# Antibody Fv mutants modelled against Phage Tail Protein X

The target was Phage Tail Protein X from Pasteurellales.

Target sequence: MRTVTANQNDTLDLVVYRYFGDQQGLVEQCLELNPKLANQILLQAGQKVILPTVKVKQPTKQTIQLWS

Starting Fv, with heavy (HC) and light (LC) chains each numbered sequentially: VH: QVQLLESGAVLARPGTSVKISCKASGFSFTFLLMHWVKQRPGQGLEWIGGNPSYNGEIMYDPKFQGRVTITADTSTSTVFMELSSLRSEDTAVYYCARKLMLAIYYWGQGTLVTVSS VL: DIQMTQSPSSLSASVGDRVTITCKASQDISNRLSWYQQKPEKAPKSLIYYAKYLVDGVPSRFSGSGSGTDYTLTISSLQPEDFATYYCLQYDSSPLTFGGGTKVEIK

Predicted structure:
């Protein structure tokens, strides 16, 4: 499992999006790995976040990924 | 402080249009993950449309088919909803909402739209 | 479209009672369900997301449970400030759909 740090005012789902893009189920896995963050709406800079290991293949239908 | 500030109440005639604004502050702005919700007086909540994910695709409830348009002005951190061909059943409070987690929504104060002859 | 059937539509209970509100989805929504509280003339307030996670600042007397199509919001010991209307929302697929609401009246 990989640990990263949040930017100021990140949400957990934004952190997951930053590293994995828009994939259903990854935020839920991240909540399970970071239970104390489940009730923390805005993260502080430097907050450690444990990311899931991505082992599941993308579905045969691909999601368009945002570039920003 | 995270804030969503909506534009003021509107009195409109049937058949016209209304455009409501929602100015965001206190978080990284994108028009993504912004939603609009309708509530008729004394009634429940009804989703109108929005961006359910970061992919940029705006989706609408078919009940508003062709009458609603969601847009944004990134320079002012503002999202808009335009509802056209107004009917009396469009009299409602319209909330903008921002998804901050899977489904934790931060809500604007609501905009009352009154449609009367 | 996924229909959300919320029950009861209203209830009356005394302070200290256990209150249970249910939402039933027309198909499996894989715990992608949230609960909201709305007081008169106020915007809704998030209580619970992903069926079971309590939003920060929400009293621990609120809890969520369920899976598949059947979901429950429980208030373990009703307080006077819990007078409100409660809504579930499914976010498994578009369009997003709310339950019809449950008005909780405190005697």

All structures and binding effects reported here were computed, and none was measured.

## Mutant 1

With HC Y54L/HC L100S/LC Y50K, the binder was predicted to bind less tightly. HC Tyr54 had packed on target Leu14 and Tyr17, HC Leu100 on target Thr11 and Ile41, and LC Tyr50 on target Glu28. The mutant could not be placed reliably, leaving its contacts unknown.

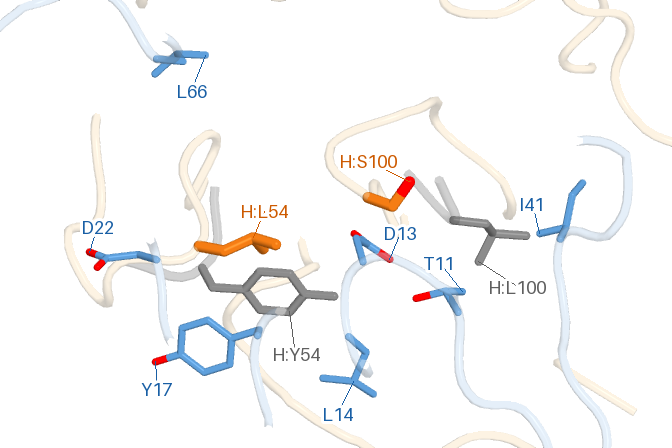
HC Y54L/L100S near target Thr11, Leu14, Tyr17 and Ile41, with old side chains gray, new ones orange and target residues blue. Here and below, any dashes link polar atoms that lie close in one sampled model; the description keeps to bonds found in a majority of the models.

## Mutant 2

For HC Y54L/HC L102S/LC D92H, predicted binding worsened. No dependable pose emerged. Serine probably could not replace the packing of HC Leu102 on target helix residues Val27 and Glu28, but the HC Tyr54 ring was also gone. LC Asp92 had only grazed target Gln24.

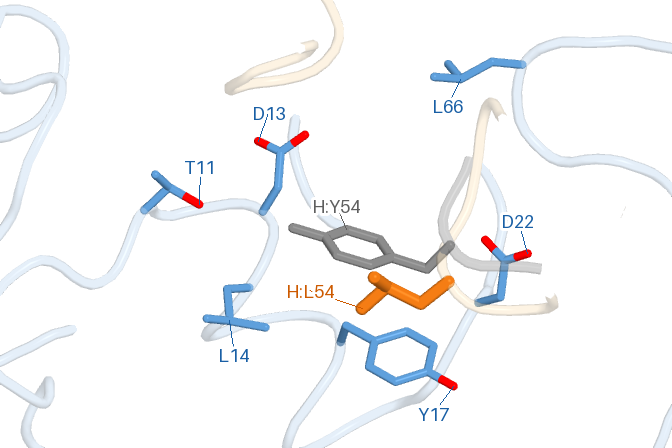
HC Y54L near target Leu14 and Tyr17.

## Mutant 3

Introducing HC S53K/LC R32L brought a decline in predicted binding. HC Ser53 had hydrogen-bonded to target Asp22, and LC Arg32 had formed a salt bridge with target Glu28. Leucine cannot pair with a carboxylate, a plausible cause, although the pose was uncertain.

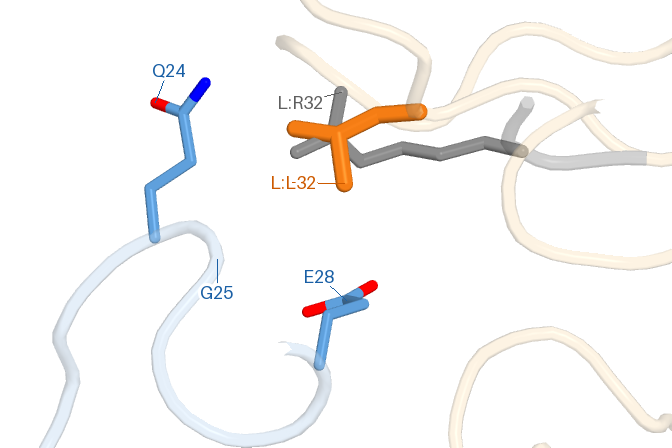
LC R32L near target Gln24 and Glu28.

## Mutant 4

The outcome of HC L32V/L100T was no real change in predicted binding. HC position 32 made no steady contact before or after. HC Thr100 only brushed target Thr11 and Asp13, losing the leucine's packing and its backbone hydrogen bond to target Thr11. New packing of LC Tyr50 on target Leu31 may have compensated. The starting Fv remained the working design.

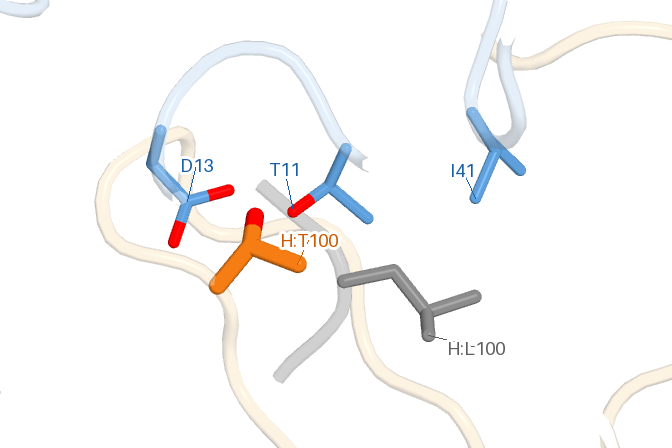
HC L100T near target Thr11, Asp13 and Ile41.

## Mutant 5

The HC L100N/LC Y53G mutant was computed to bind more weakly. Its placement was unreliable. Glycine removed the LC Tyr53 ring that had covered target Leu31 and Ala38. Since HC position 100 had tolerated threonine, the ring's loss seemed the likelier cause, though it was not isolated.

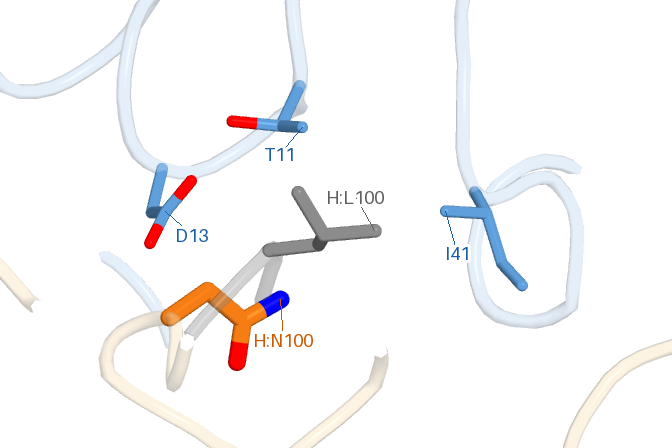
HC L100N, laid onto the earlier design's pose, near target Thr11, Asp13 and Ile41.

## Mutant 6

With LC Y49V/L54S, the modelled binder appeared to bind less tightly. LC Tyr49, a framework residue, had packed on target Ala38 and hydrogen-bonded to its backbone, whereas LC Leu54 had scarcely reached target Asn39. No pose was convincing, but valine's shorter reach and lack of a hydroxyl offered an explanation.

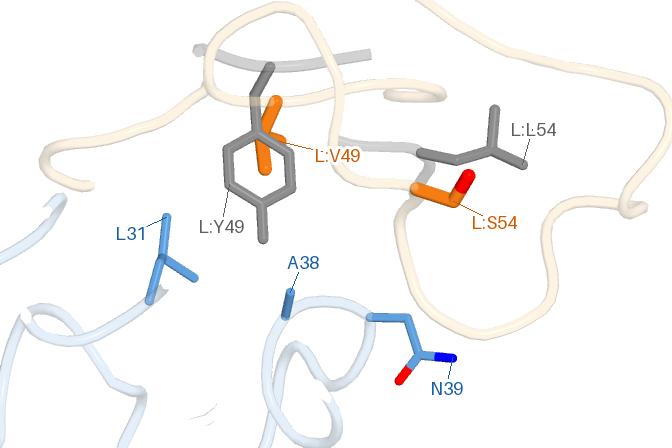
LC Y49V/L54S near target Leu31, Ala38 and Asn39.

## Mutant 7

For HC L33G/LC R32H, computed binding worsened. HC Leu33 had only skimmed target Asp13. Histidine, shorter than arginine and mostly neutral, probably could not maintain the LC Arg32 salt bridge to target Glu28. The new contacts were unresolved.

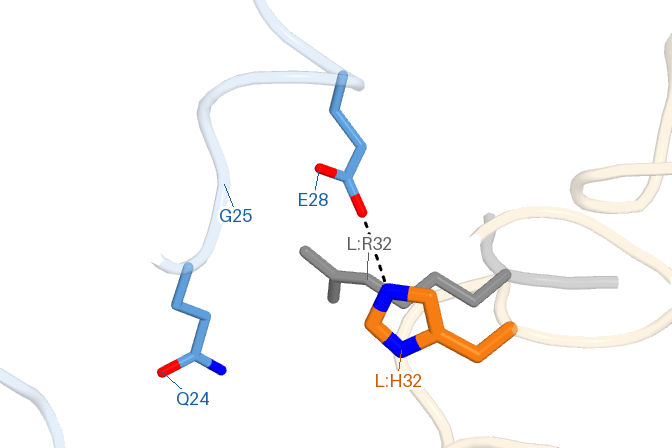
LC R32H near target Gln24 and Glu28.

## Mutant 8

Introducing LC L54V/V55L gave an improvement in predicted binding. LC position 54 stayed at the fringe of target Asn39. LC Leu55 packed on target loop residue Ile41, which valine had barely reached, suggesting that the longer side chain filled a hydrophobic gap. This mutant became the working design.

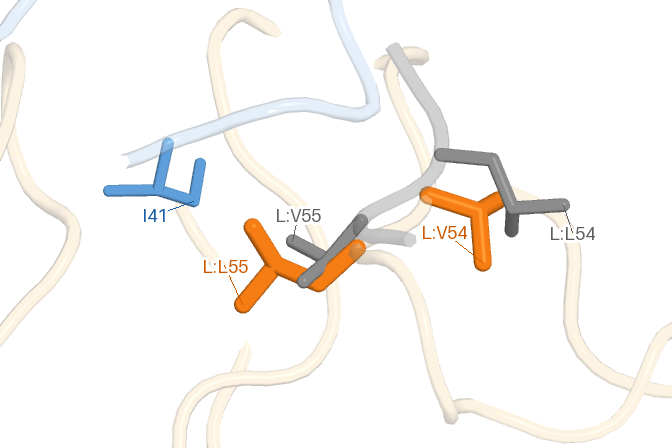
LC L54V/V55L with target Ile41.

## Mutant 9

The outcome of HC Y54K/LC Y53I was a predicted loss of binding. In the working design, HC Tyr54 lay against target Asp13, Leu14 and Tyr17, and LC Tyr53 against target Leu31 and Ala38. The pose was doubtful, but flexible lysine and branched isoleucine may have covered these helical surfaces less well than flat rings.

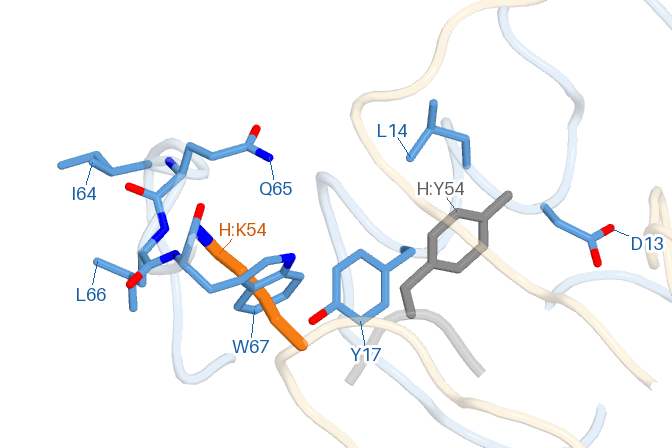
HC Y54K, laid onto the earlier design's pose, near target Asp13, Leu14 and Tyr17.

## Mutant 10

All told, HC Y54S/LC Y50H was predicted to bind more weakly. Serine offered little surface to target Leu14 and Tyr17, and histidine shrank the ring that had rested on target Glu28. Either could have mattered, and no trustworthy pose was obtained.

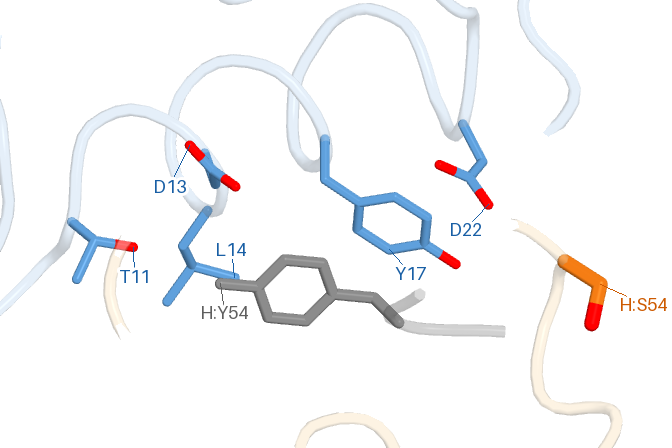
HC Y54S, laid onto the earlier design's pose, near target Asp13, Leu14 and Tyr17.

## Mutant 11

With HC L102I/LC Y49E/LC Y50R, the binder was expected to bind less tightly. The original residues had contacted target Val27, Leu31/Ala38 and Glu28, respectively, and the new contacts could not be assigned. Glutamate beside nonpolar target Leu31 was a possible liability, and any attraction between LC Arg50 and target Glu28 was insufficient.

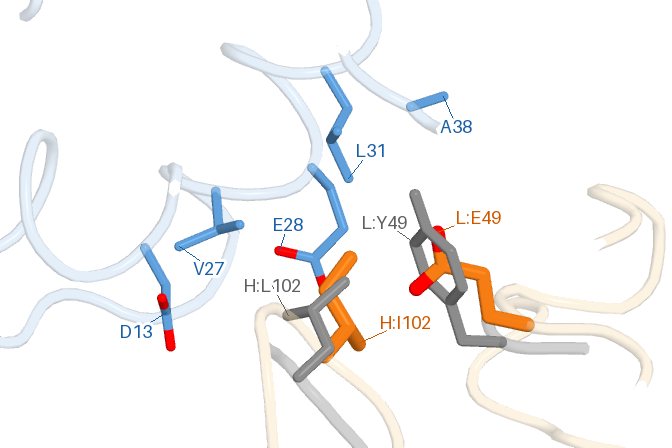
HC L102I/LC Y49E near target Val27, Glu28, Leu31 and Ala38.

## Mutant 12

For HC Y54K/LC R32T, predicted binding worsened sharply. The mutations removed both the ring on target Leu14 and Tyr17 and the charge paired with target Glu28. Losing two separate anchors may explain the large drop and the unsettled pose.

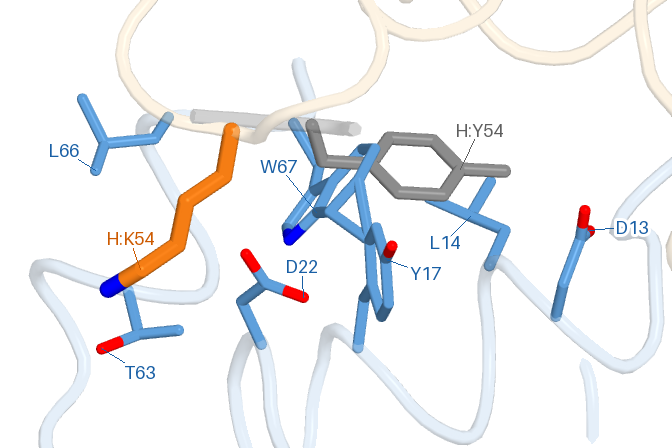
HC Y54K near target Asp13, Leu14 and Tyr17.

## Mutant 13

Introducing HC Y54V/LC Y50F/LC Y53Q produced a steep decline in predicted binding. Three tyrosines that had packed on target helices were replaced, and no credible pose resulted. Phenylalanine preserved a ring, so the smaller valine and polar glutamine were the more likely causes.

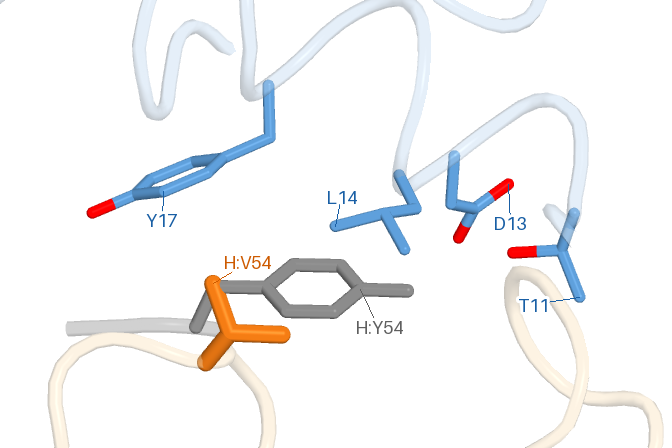
HC Y54V, laid onto the earlier design's pose, near target Asp13, Leu14 and Tyr17.

## Mutant 14

The outcome of HC Y54S/LC D56N was a computed loss of binding. LC Asp56 had packed on target Asn39, and asparagine kept its size but not its charge. With the pose uncertain, that effect could not be separated from another loss of the HC Tyr54 ring.

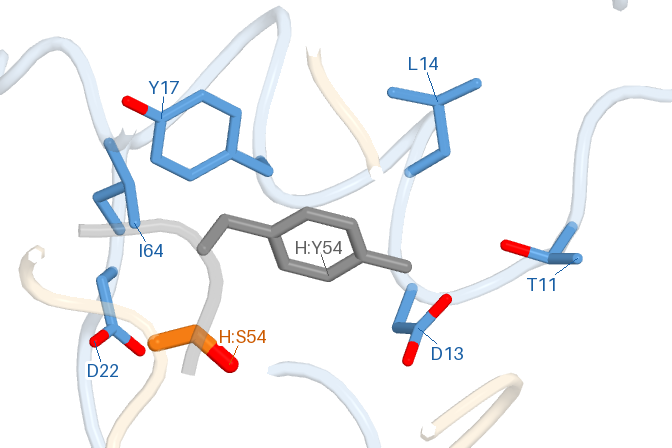
HC Y54S near target Asp13, Leu14 and Tyr17.

## Mutant 15

The HC F31H/HC N55R/LC Y91S mutant was predicted to bind more strongly. HC Asn55 had only brushed target Tyr17 and Asp22, whereas arginine packed on target Asp22 and formed a salt bridge and a backbone hydrogen bond with it. This charge pairing plausibly contributed, though it was not tested alone.

HC His31 packed on target Tyr17, where phenylalanine had met target Leu14, and LC position 91 still made no steady contact. HC Tyr106 took over from HC Leu100 on target Ile41, and LC Tyr49 gained packing on target Ala38. This mutant became the working design.

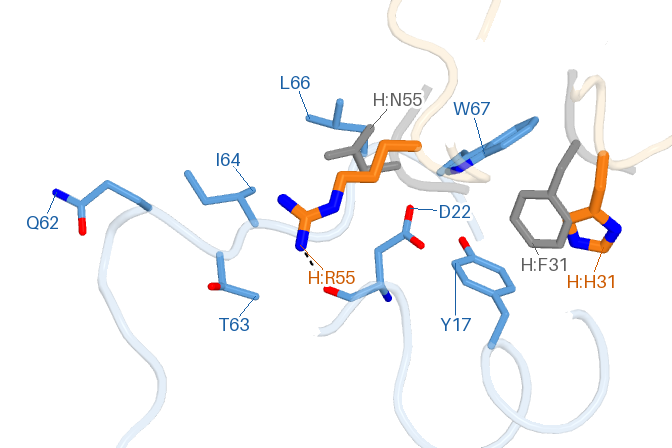
HC F31H/N55R near target Tyr17 and Asp22.

## Mutant 16

With HC G56I/LC D56T, the binder was predicted to bind far less tightly. LC Asp56 had held target Asn39 through packing and two hydrogen bonds, one between backbones. Threonine may have disturbed these. HC Gly56 had no steady contact, but isoleucine could have strained its loop. No reliable pose was available to decide.

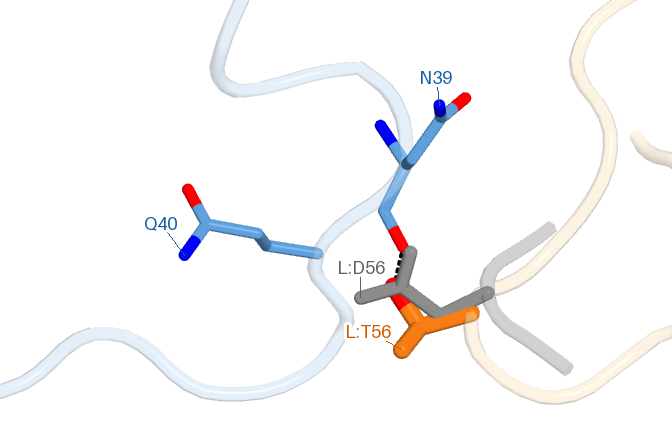
LC D56T near target Asn39 and Gln40.

## Mutant 17

For HC A103I/Y106I, predicted binding improved. HC Ile103 lightly touched target Ile41, which alanine had not steadily contacted, while HC Ile106 gave up the tyrosine's packing there. These local changes did not explain the gain, which may have come from an accompanying shift in pose.

HC Leu100 gained packing on target Asp13, and LC Tyr49 on target Ile41. HC Met101 left target Leu12 and replaced HC Leu102 on target Val27, while HC Tyr54 lost a hydrogen bond to target Asp13. Both mutations were retained.

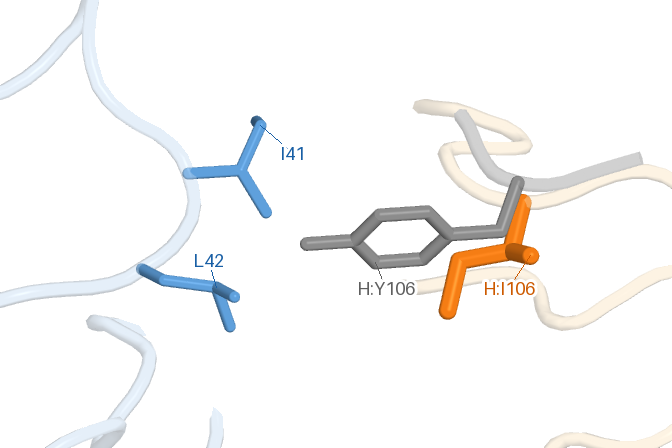
HC Y106I near target Ile41 and Leu42.

## Final design

Mutant 17 was the best overall, carrying HC F31H/N55R/A103I/Y106I and LC L54V/V55L/Y91S. It was predicted to bind far better than the starting Fv, with a moderately confident interface.

Final sequence: VH: QVQLLESGAVLARPGTSVKISCKASGFSFTHLLMHWVKQRPGQGLEWIGGNPSYRGEIMYDPKFQGRVTITADTSTSTVFMELSSLRSEDTAVYYCARKLMLIIYIWGQGTLVTVSS VL: DIQMTQSPSSLSASVGDRVTITCKASQDISNRLSWYQQKPEKAPKSLIYYAKYVLDGVPSRFSGSGSGTDYTLTISSLQPEDFATYYCLQSDSSPLTFGGGTKVEIK

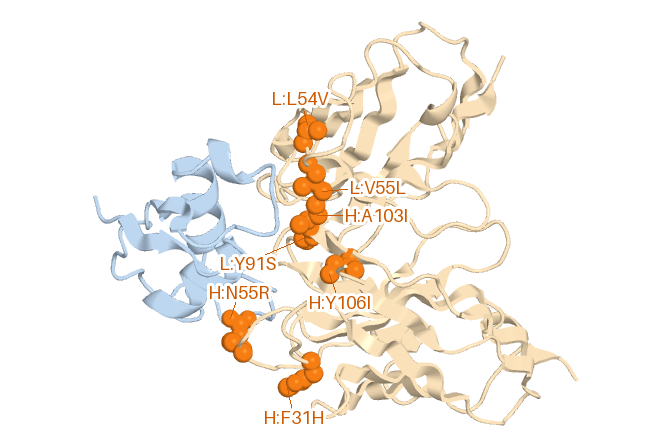
The final complex, with the target pale blue, the binder pale orange and side chains differing from the start as orange spheres.

## What the predictions favored

On the target helices, the predictions favored aromatic rings: HC Tyr54 on target Asp13, Leu14 and Tyr17, and LC Tyr49, Tyr50 and Tyr53 across target Glu28, Leu31 and Ala38. Hydrogen bonds from LC Tyr49 to the target Ala38 backbone and from LC Tyr50 to target Glu32 supplemented this packing. HC Leu100, Met101 and Leu102 supplied aliphatic contacts at target Thr11, Asp13, Val27 and Glu28, although HC position 100 tolerated threonine.

Arginine suited two acidic sites, with LC Arg32 bridging to target Glu28 and HC Arg55 ending with packing and a backbone hydrogen bond at target Asp22. In the target's Asn39–Leu42 loop, Ile41 favored hydrophobic partners (LC Leu55, LC Tyr49 and HC Tyr105), while Asn39 hydrogen-bonded with LC Asp56.

The predictions argued against replacing those four helix-facing tyrosines, LC Arg32, LC Asp56 or HC Leu102. Every mutant that did so fared worse, but each carried several mutations, so these preferences remained inferences.